Engineer: A phenylalanine beside a leucine on an exposed helix marks this site. The target is a STAS/SEC14 domain-containing protein from Winogradskyella, and its partner is a 69-residue minibinder.

Target: MRDLLTFDFCQMEIYDNHIITTINDGEHIVVEQHKVLLDVAQTYFKNSNFFYLSNRINSYSLDPKVYYQVSKIENLVGLAIISDNNKAIGNAQIEKLFYNKPYKIFSNMKEAIEWGNDIINNT

Starting binder: MSEKLKELLELAKRLAPQDSDFKGPFAAAAIMLAETEEEFREFLKAAGLYTESEQKELIKEYREVKAEQ

Here is the predicted structure of the unmutated complex.
């Protein structure tokens, strides 16, 4: 882990080629995540590709329009959702329709990291 | 109906009968994905999840959202 960033709505763990984000319980995510993620991408991944993992251990809501903005981050090459909760998985399936890049749902963080590394190595 | 909206409709028919909490998220997603009001109306009717009163309120919301764009 290169860094741990704490924001008022989430924590982000920064690694060499990926970010793991945990959204706080009860949050309502609209545009702020894309602005924070853009700043993080520019600070830590300015000249390299990365993938993003959402560790959905908490209950929160997200406006799918956020994914239109997240899709515009050119060096973000893939997005994974990690959950074993049926409601969280169902919401992720809806959100997938708004994202133009590789997007996949996992029940296991290790498998999600392996998937993201495969994308990086094949891009 | 566009391919993305057809995919949403298929998903709605699978998930929303199991958990009515999805009615709101599916409507919000459909407002974003529909290219025309006619397409949105087709979604609301085909989904079978919304009363006539709910459809009227959702069409009003669709118009408000699209007017802001």
């Amino acid at each position: 882990m290169r860094d741990l960033l704490t924001f008022d709505f989430c924590q982000m763990e920064i690694y060499d080629n990926h970010i793991i984000t945990t959204i706080n319980d009860g949050e309502h995510i609209v545009v702020e995540q894309h602005k924070v993620l853009l700043d993080v991408a520019q600070t830590y991944f300015k000249n390299s590709n990365f993938f993003y993992l959402s560790n959905r251990i908490n209950s929160y809501s997200l406006d799918p329009k956020v994914y239109y903005q997240v899709s515009k981050i050119e060096n973000l090459v893939g997005l994974a959702i990690i959950s074993d909760n049926n409601k969280a998985i169902g919401n992720a399936q809806i959100e997938k329709l708004f994202y133009n890049k590789p997007y996949k749902i996992f029940s296991n963080m290790k498998e999600a990291i392996e998937w993201g590394n495969d994308i990086i190595n094949n891009t | 109906m566009s391919e993305k909206l057809k995919e949403l409709l298929e998903l709605a028919k699978r998930l929303a009968p199991q958990d009515s909490d999805f009615k709101g998220p599916f409507a919000a997603a459909a407002i974003m994905l529909a290219e025309t009001e006619e397409e949105f109306r087709e979604f609301l009717k085909a989904a079978g999840l919304y009363t006539e009163s709910e459809q009227k309120e959702l069409i009003k919301e669709y118009r408000e959202v699209k007017a802001e764009q």

How do they meet?

Analyst: The binder's first two helices cover the target's Ile94, Leu97 and Phe98, while its Asp19 and Asp21 form salt bridges with target Lys87. All structures and outcomes here are computed, with no experimental confirmation. Each mutant is made from the best design so far, the template, and compared with it.

Engineer: Does P25Y/M32E improve recognition of the target?

Analyst: No, predicted recognition worsens greatly. In the binder's second helix, Pro25 grazes target Asn91 and Ile94, and Met32 rests against target Lys65 and Phe98. The mutant has no reliable placement. Crowding by tyrosine or a charge beside Phe98 could be responsible.

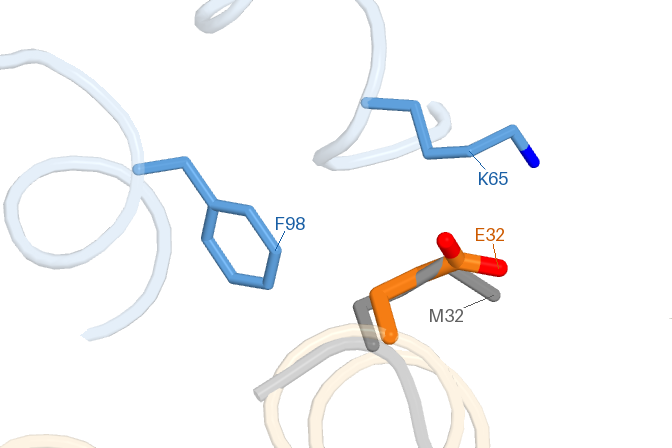
M32E beside target Lys65 and Phe98, with the old side chain gray, the new one orange and target residues blue. Each close-up shows one of several predicted models, with close polar atoms joined by dashes; the description keeps to bonds found in a majority of the models.

Engineer: Does F26I help or hurt?

Analyst: It helps in the prediction, and this mutant becomes the template. Binder Phe26 lies against target Ile94, which isoleucine only brushes, but binder Leu15 now reaches Ile94. The smaller side chain may let its neighbors settle closer.

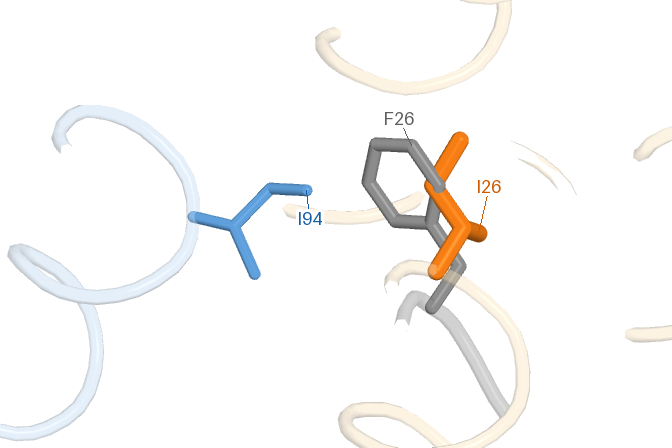
F26I beside target Ile94.

Engineer: Is L8M/M32L bad news for binding?

Analyst: Neither good nor bad, as modelled, so the template stays. Binder Met8 keeps leucine's contact with target Leu97 and adds Ile94. Binder Leu32 keeps target Lys65 and Phe98 but loses Pro64, and binder Phe22 loses target Asn91. Gains and losses may cancel.

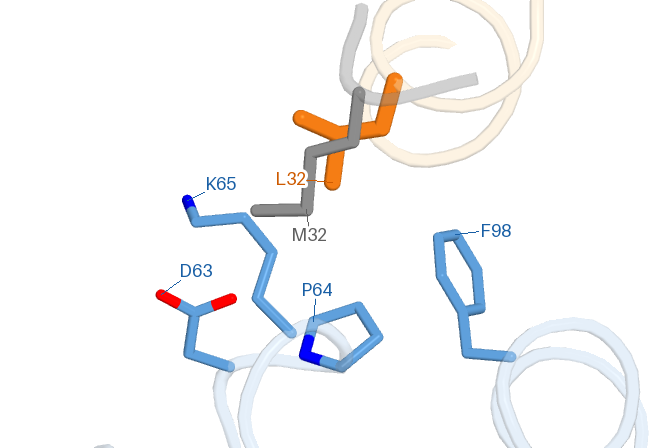
M32L among target Asp63, Pro64, Lys65 and Phe98.

Engineer: Would K4I/M32L make binding worse or better?

Analyst: Better, by prediction, and both substitutions enter the template. In the binder's first helix, Lys4 hydrogen-bonds to the backbone of target Leu97, whereas Ile4 makes a nonpolar contact with that residue. Binder Leu32 again keeps target Lys65 and Phe98 without Pro64. Isoleucine plausibly suits the greasy leucine, but neither substitution appears alone.

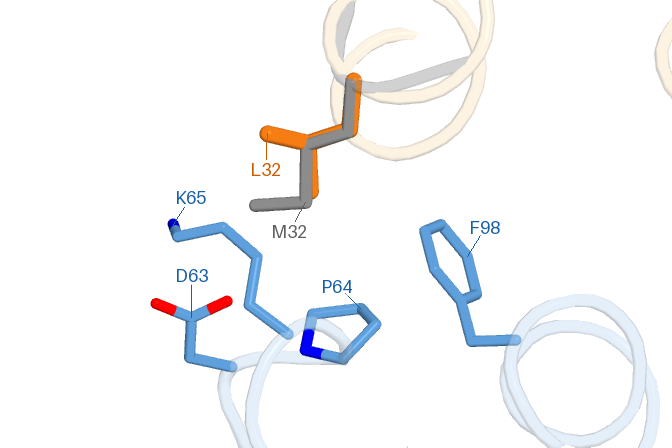
M32L with target Asp63, Pro64, Lys65 and Phe98.

Engineer: Could F22Y give the binder a tighter hold?

Analyst: No, a looser hold is expected. Binder Phe22 lies over target Lys87, Gly90 and Asn91. Tyrosine keeps the Gly90 contact and hydrogen-bonds to the backbone of target Asn86 and Lys87, while binder Arg14 gains a hydrogen bond to target Gln93. These bonds may not repay the lost packing and the cost of taking a hydroxyl out of water.

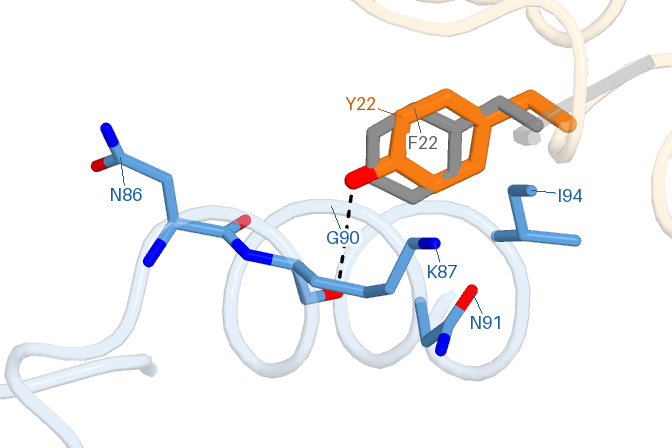
F22Y near target Asn86, Lys87, Gly90 and Asn91.

Engineer: Does I4F/A29L improve recognition?

Analyst: No, computed recognition worsens sharply. Binder Ile4 and Ala29 sit against target Leu97 and Phe98 respectively, and the mutant cannot be placed with confidence. Either larger side chain might hold the surfaces apart.

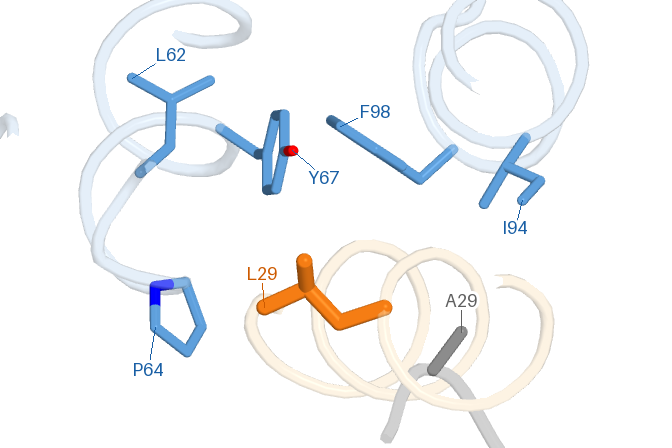
A29L near target Pro64, Tyr67, Ile94 and Phe98.

Engineer: Does A28Y help or hurt?

Analyst: It helps predicted binding and joins the template. Ala28, in the binder's second helix, has no lasting target contact. Tyrosine lies against target Asp63 and Pro64 and hydrogen-bonds to Asp63 and Lys65. A ring tipped with a hydroxyl seems suited to this polar rim.

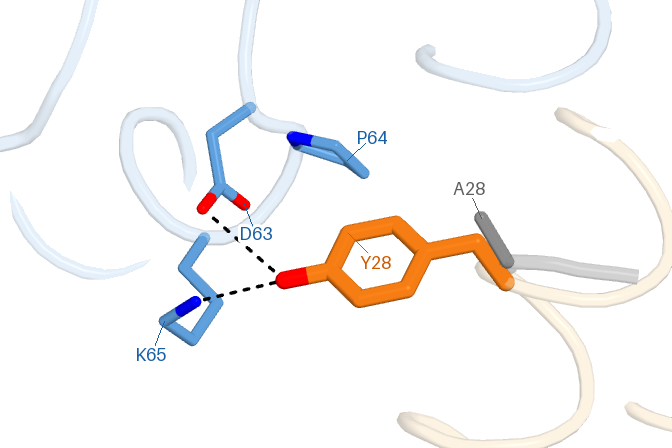
A28Y beside target Asp63, Pro64 and Lys65.

Engineer: Is L8V bad news for binding?

Analyst: No, the prediction is about level, and the template stands. Binder Leu8 presses on target Leu97, which the shorter valine only skims. Close contact here appears dispensable.

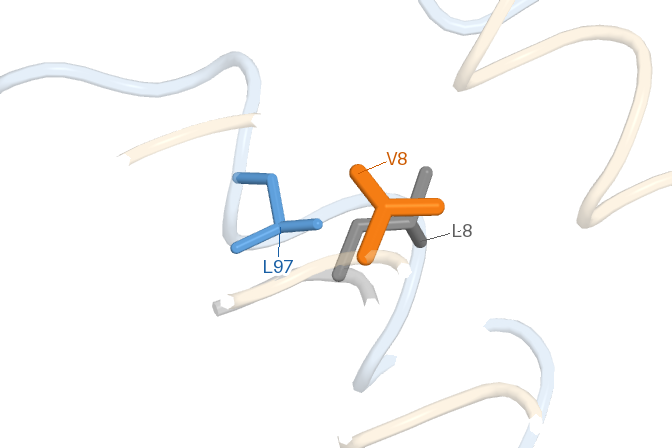
L8V beside target Leu97.

Engineer: Would E7Q/G24P make binding worse or better?

Analyst: Neither, as modelled, so the pair is not kept. Binder Gln7 leans on target Leu97 as glutamate does, and binder position 24 makes no persistent contact as glycine or proline.

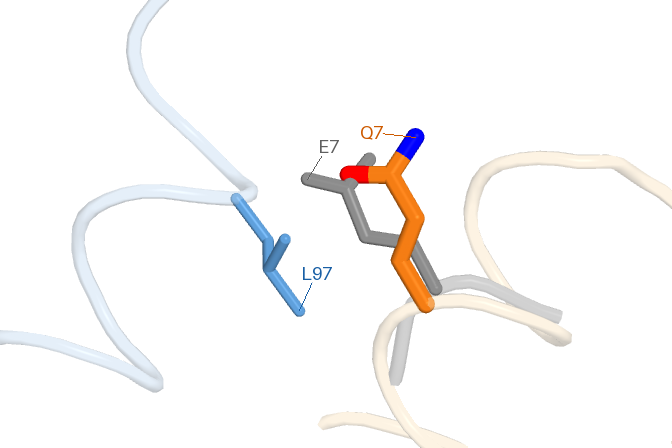
E7Q beside target Leu97.

Engineer: Could L33G tighten the hold?

Analyst: No, the predicted hold is looser. Binder Leu33 covers target Leu97 and Phe98, while glycine scarcely reaches Phe98. It probably leaves a gap and may also destabilize the second helix.

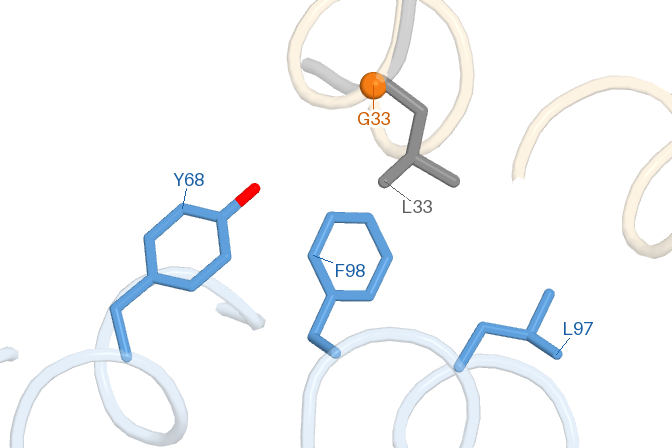
L33G near target Tyr68, Leu97 and Phe98.

Engineer: Does L8R improve recognition?

Analyst: No, modelled recognition is far worse. Binder Leu8 meets target Leu97, but with arginine no dependable complex emerges. Since valine is tolerated, as is methionine in a paired substitution, a long charged side chain in nonpolar surroundings is the likely problem.

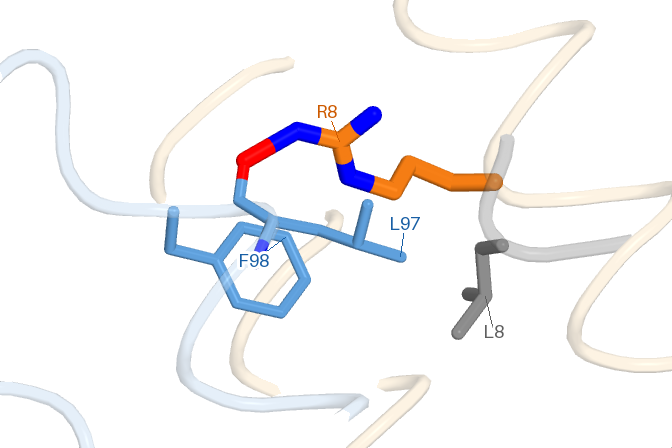
L8R near target Leu97 and Phe98.

Engineer: Does Y28H help or hurt?

Analyst: Neither, by prediction, and the template keeps Tyr28. Histidine loses the hydrogen bonds to target Asp63 and Lys65 and only brushes Asp63 and Pro64. The contacts do not explain this tolerance, which cautions against crediting tyrosine's gain to those bonds.

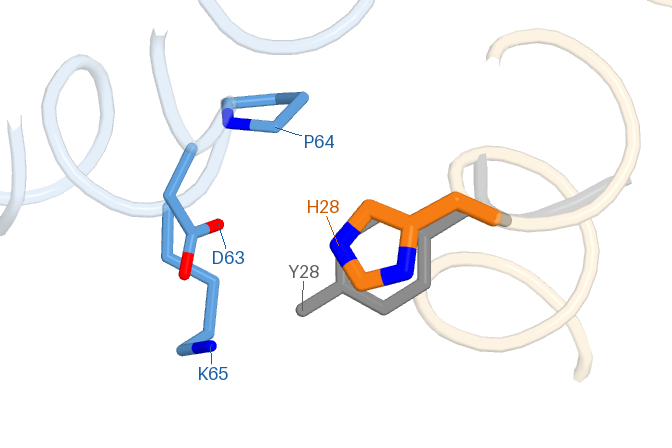
Y28H beside target Asp63, Pro64 and Lys65.

Engineer: Is E10G bad news for binding?

Analyst: Neither good nor bad, as computed, and it is not carried forward. Position 10 in the binder's first helix has no regular target contact with either residue, which may explain the indifference.

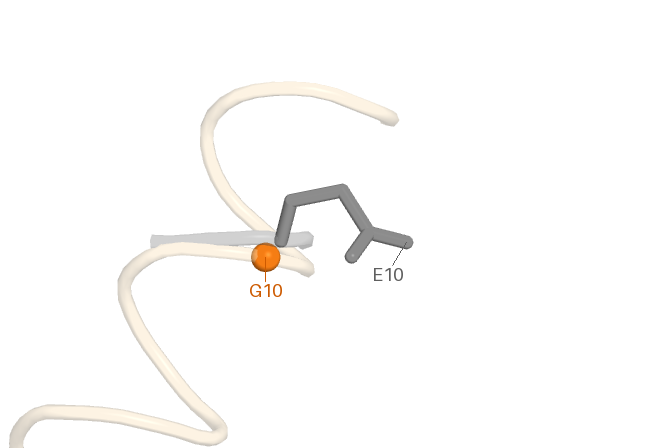
E10G, with no target residue close enough to draw.

Engineer: Would L33F make binding worse or better?

Analyst: Neither is predicted, so the template retains Leu33. Phenylalanine covers the same target pair, Leu97 and Phe98, although binder Tyr28 loses its hydrogen bond to target Asp63. A single ring apparently fits.

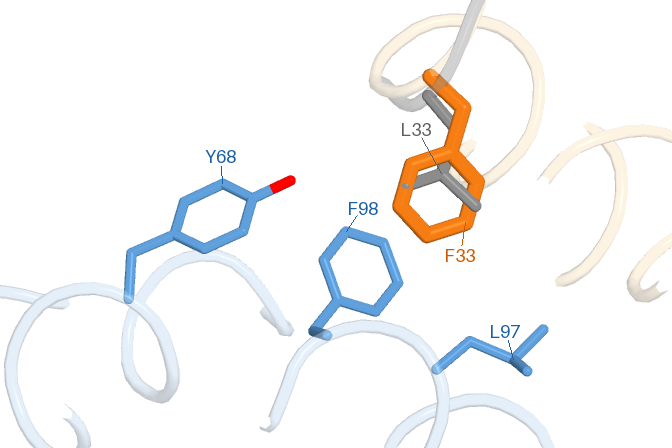
L33F near target Tyr68, Leu97 and Phe98.

Engineer: Could L33W tighten the hold?

Analyst: No, a much looser hold is expected. Where binder Leu33 fits against target Leu97 and Phe98, tryptophan yields no trustworthy arrangement. Its double ring probably exceeds the available space.

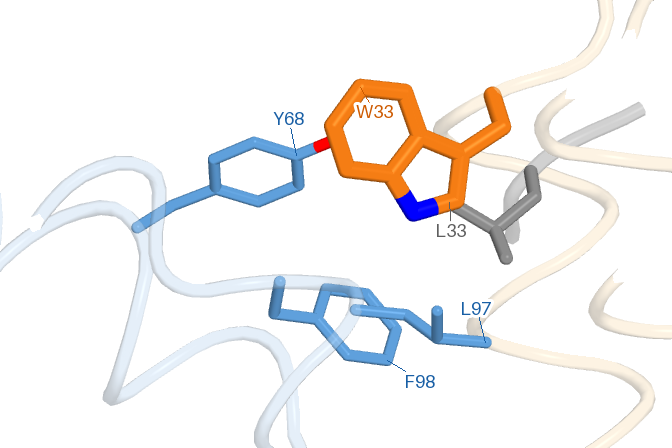
L33W near target Tyr68, Leu97 and Phe98.

Engineer: Does E7Q alone improve recognition?

Analyst: No, predicted recognition is essentially unaffected, and the template stays. Binder position 7 still touches target Leu97, though binder Leu33 loses its own contact with that residue. Glutamate's charge seems unnecessary here.

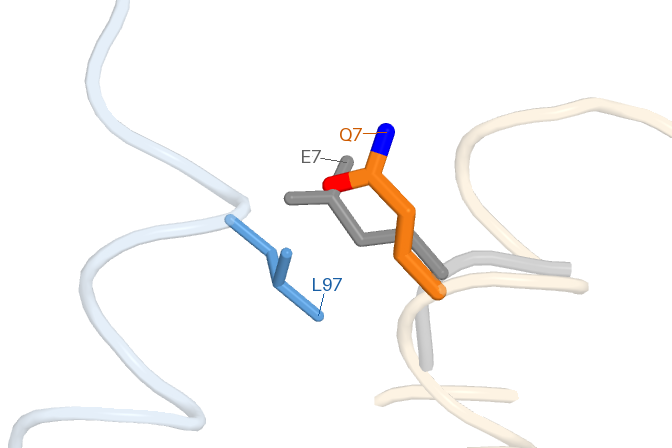
E7Q next to target Leu97.

Engineer: Does L15K/L33E help or hurt?

Analyst: It hurts badly in the prediction. Binder Leu15 covers target Gly90 and Ile94, and binder Leu33 covers target Leu97 and Phe98. The mutant finds no convincing position. Burying charge is probably costly, though the blame cannot be divided between the substitutions.

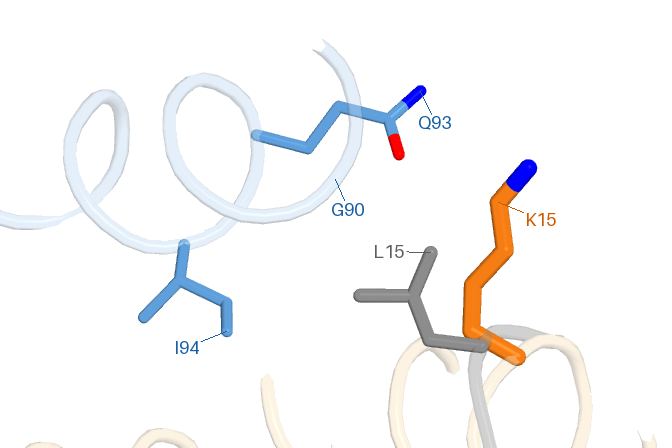
L15K laid onto the template's pose, near target Gly90, Gln93 and Ile94.

Engineer: Is L33A bad news for binding?

Analyst: Yes, predicted binding weakens. Unlike leucine, alanine misses target Leu97 and hardly meets Phe98, and binder Ile4 also loses Leu97. Alanine favors helices, so missing bulk is the likelier explanation for both this result and glycine's.

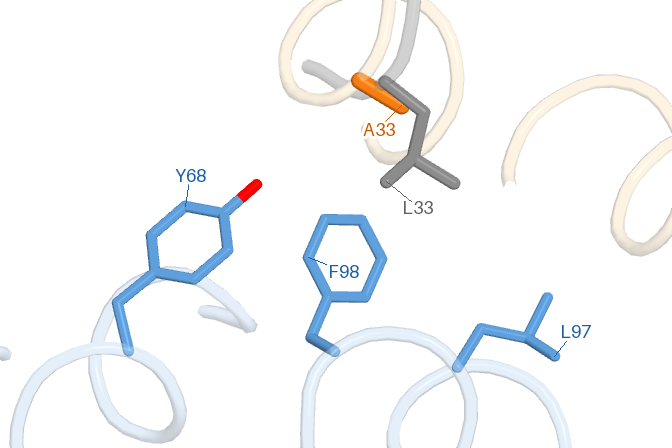
L33A near target Tyr68, Leu97 and Phe98.

Engineer: Which design is best overall?

Analyst: The template carrying K4I/F26I/A28Y/M32L. It is predicted to bind far better than the start, with a confidently modelled interface.

Final binder: MSEILKELLELAKRLAPQDSDFKGPIAYAAILLAETEEEFREFLKAAGLYTESEQKELIKEYREVKAEQ

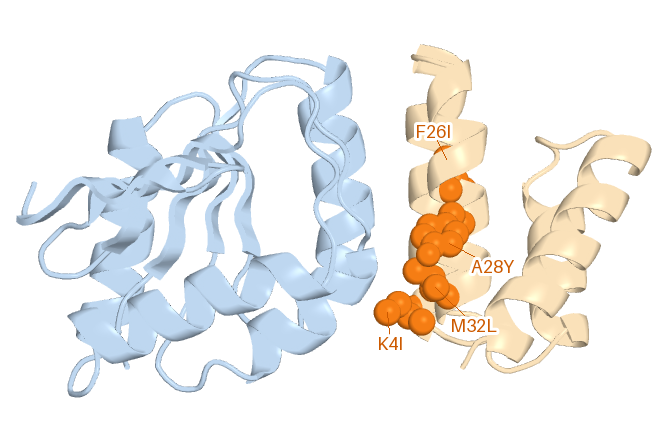
The final complex, with the target pale blue, the binder pale orange and side chains that differ from the start as orange spheres.

Engineer: What does this target want from a binder?

Analyst: The predictions favor a well-fitted nonpolar surface over target Ile94, Leu97 and Phe98, supplied by binder Ile4, Leu8, Leu11, Leu15, Ala29, Leu32 and Leu33. Size matters: binder position 33 accepts leucine or phenylalanine, but fares worse with glycine or alanine and far worse with tryptophan. Isoleucine is preferred to phenylalanine at 26, and position 8 tolerates other nonpolar side chains.

At one rim, the favored design keeps binder Asp19 and Asp21 beside target Lys87, with phenylalanine rather than tyrosine at binder position 22. At the other, it places tyrosine at binder position 28 near target Asp63 and Pro64, where histidine does about as well. The predictions argue against arginine at binder position 8 and, on the weaker evidence of paired substitutions, against charge at 15, 32 or 33 and extra bulk at 4, 25 or 29.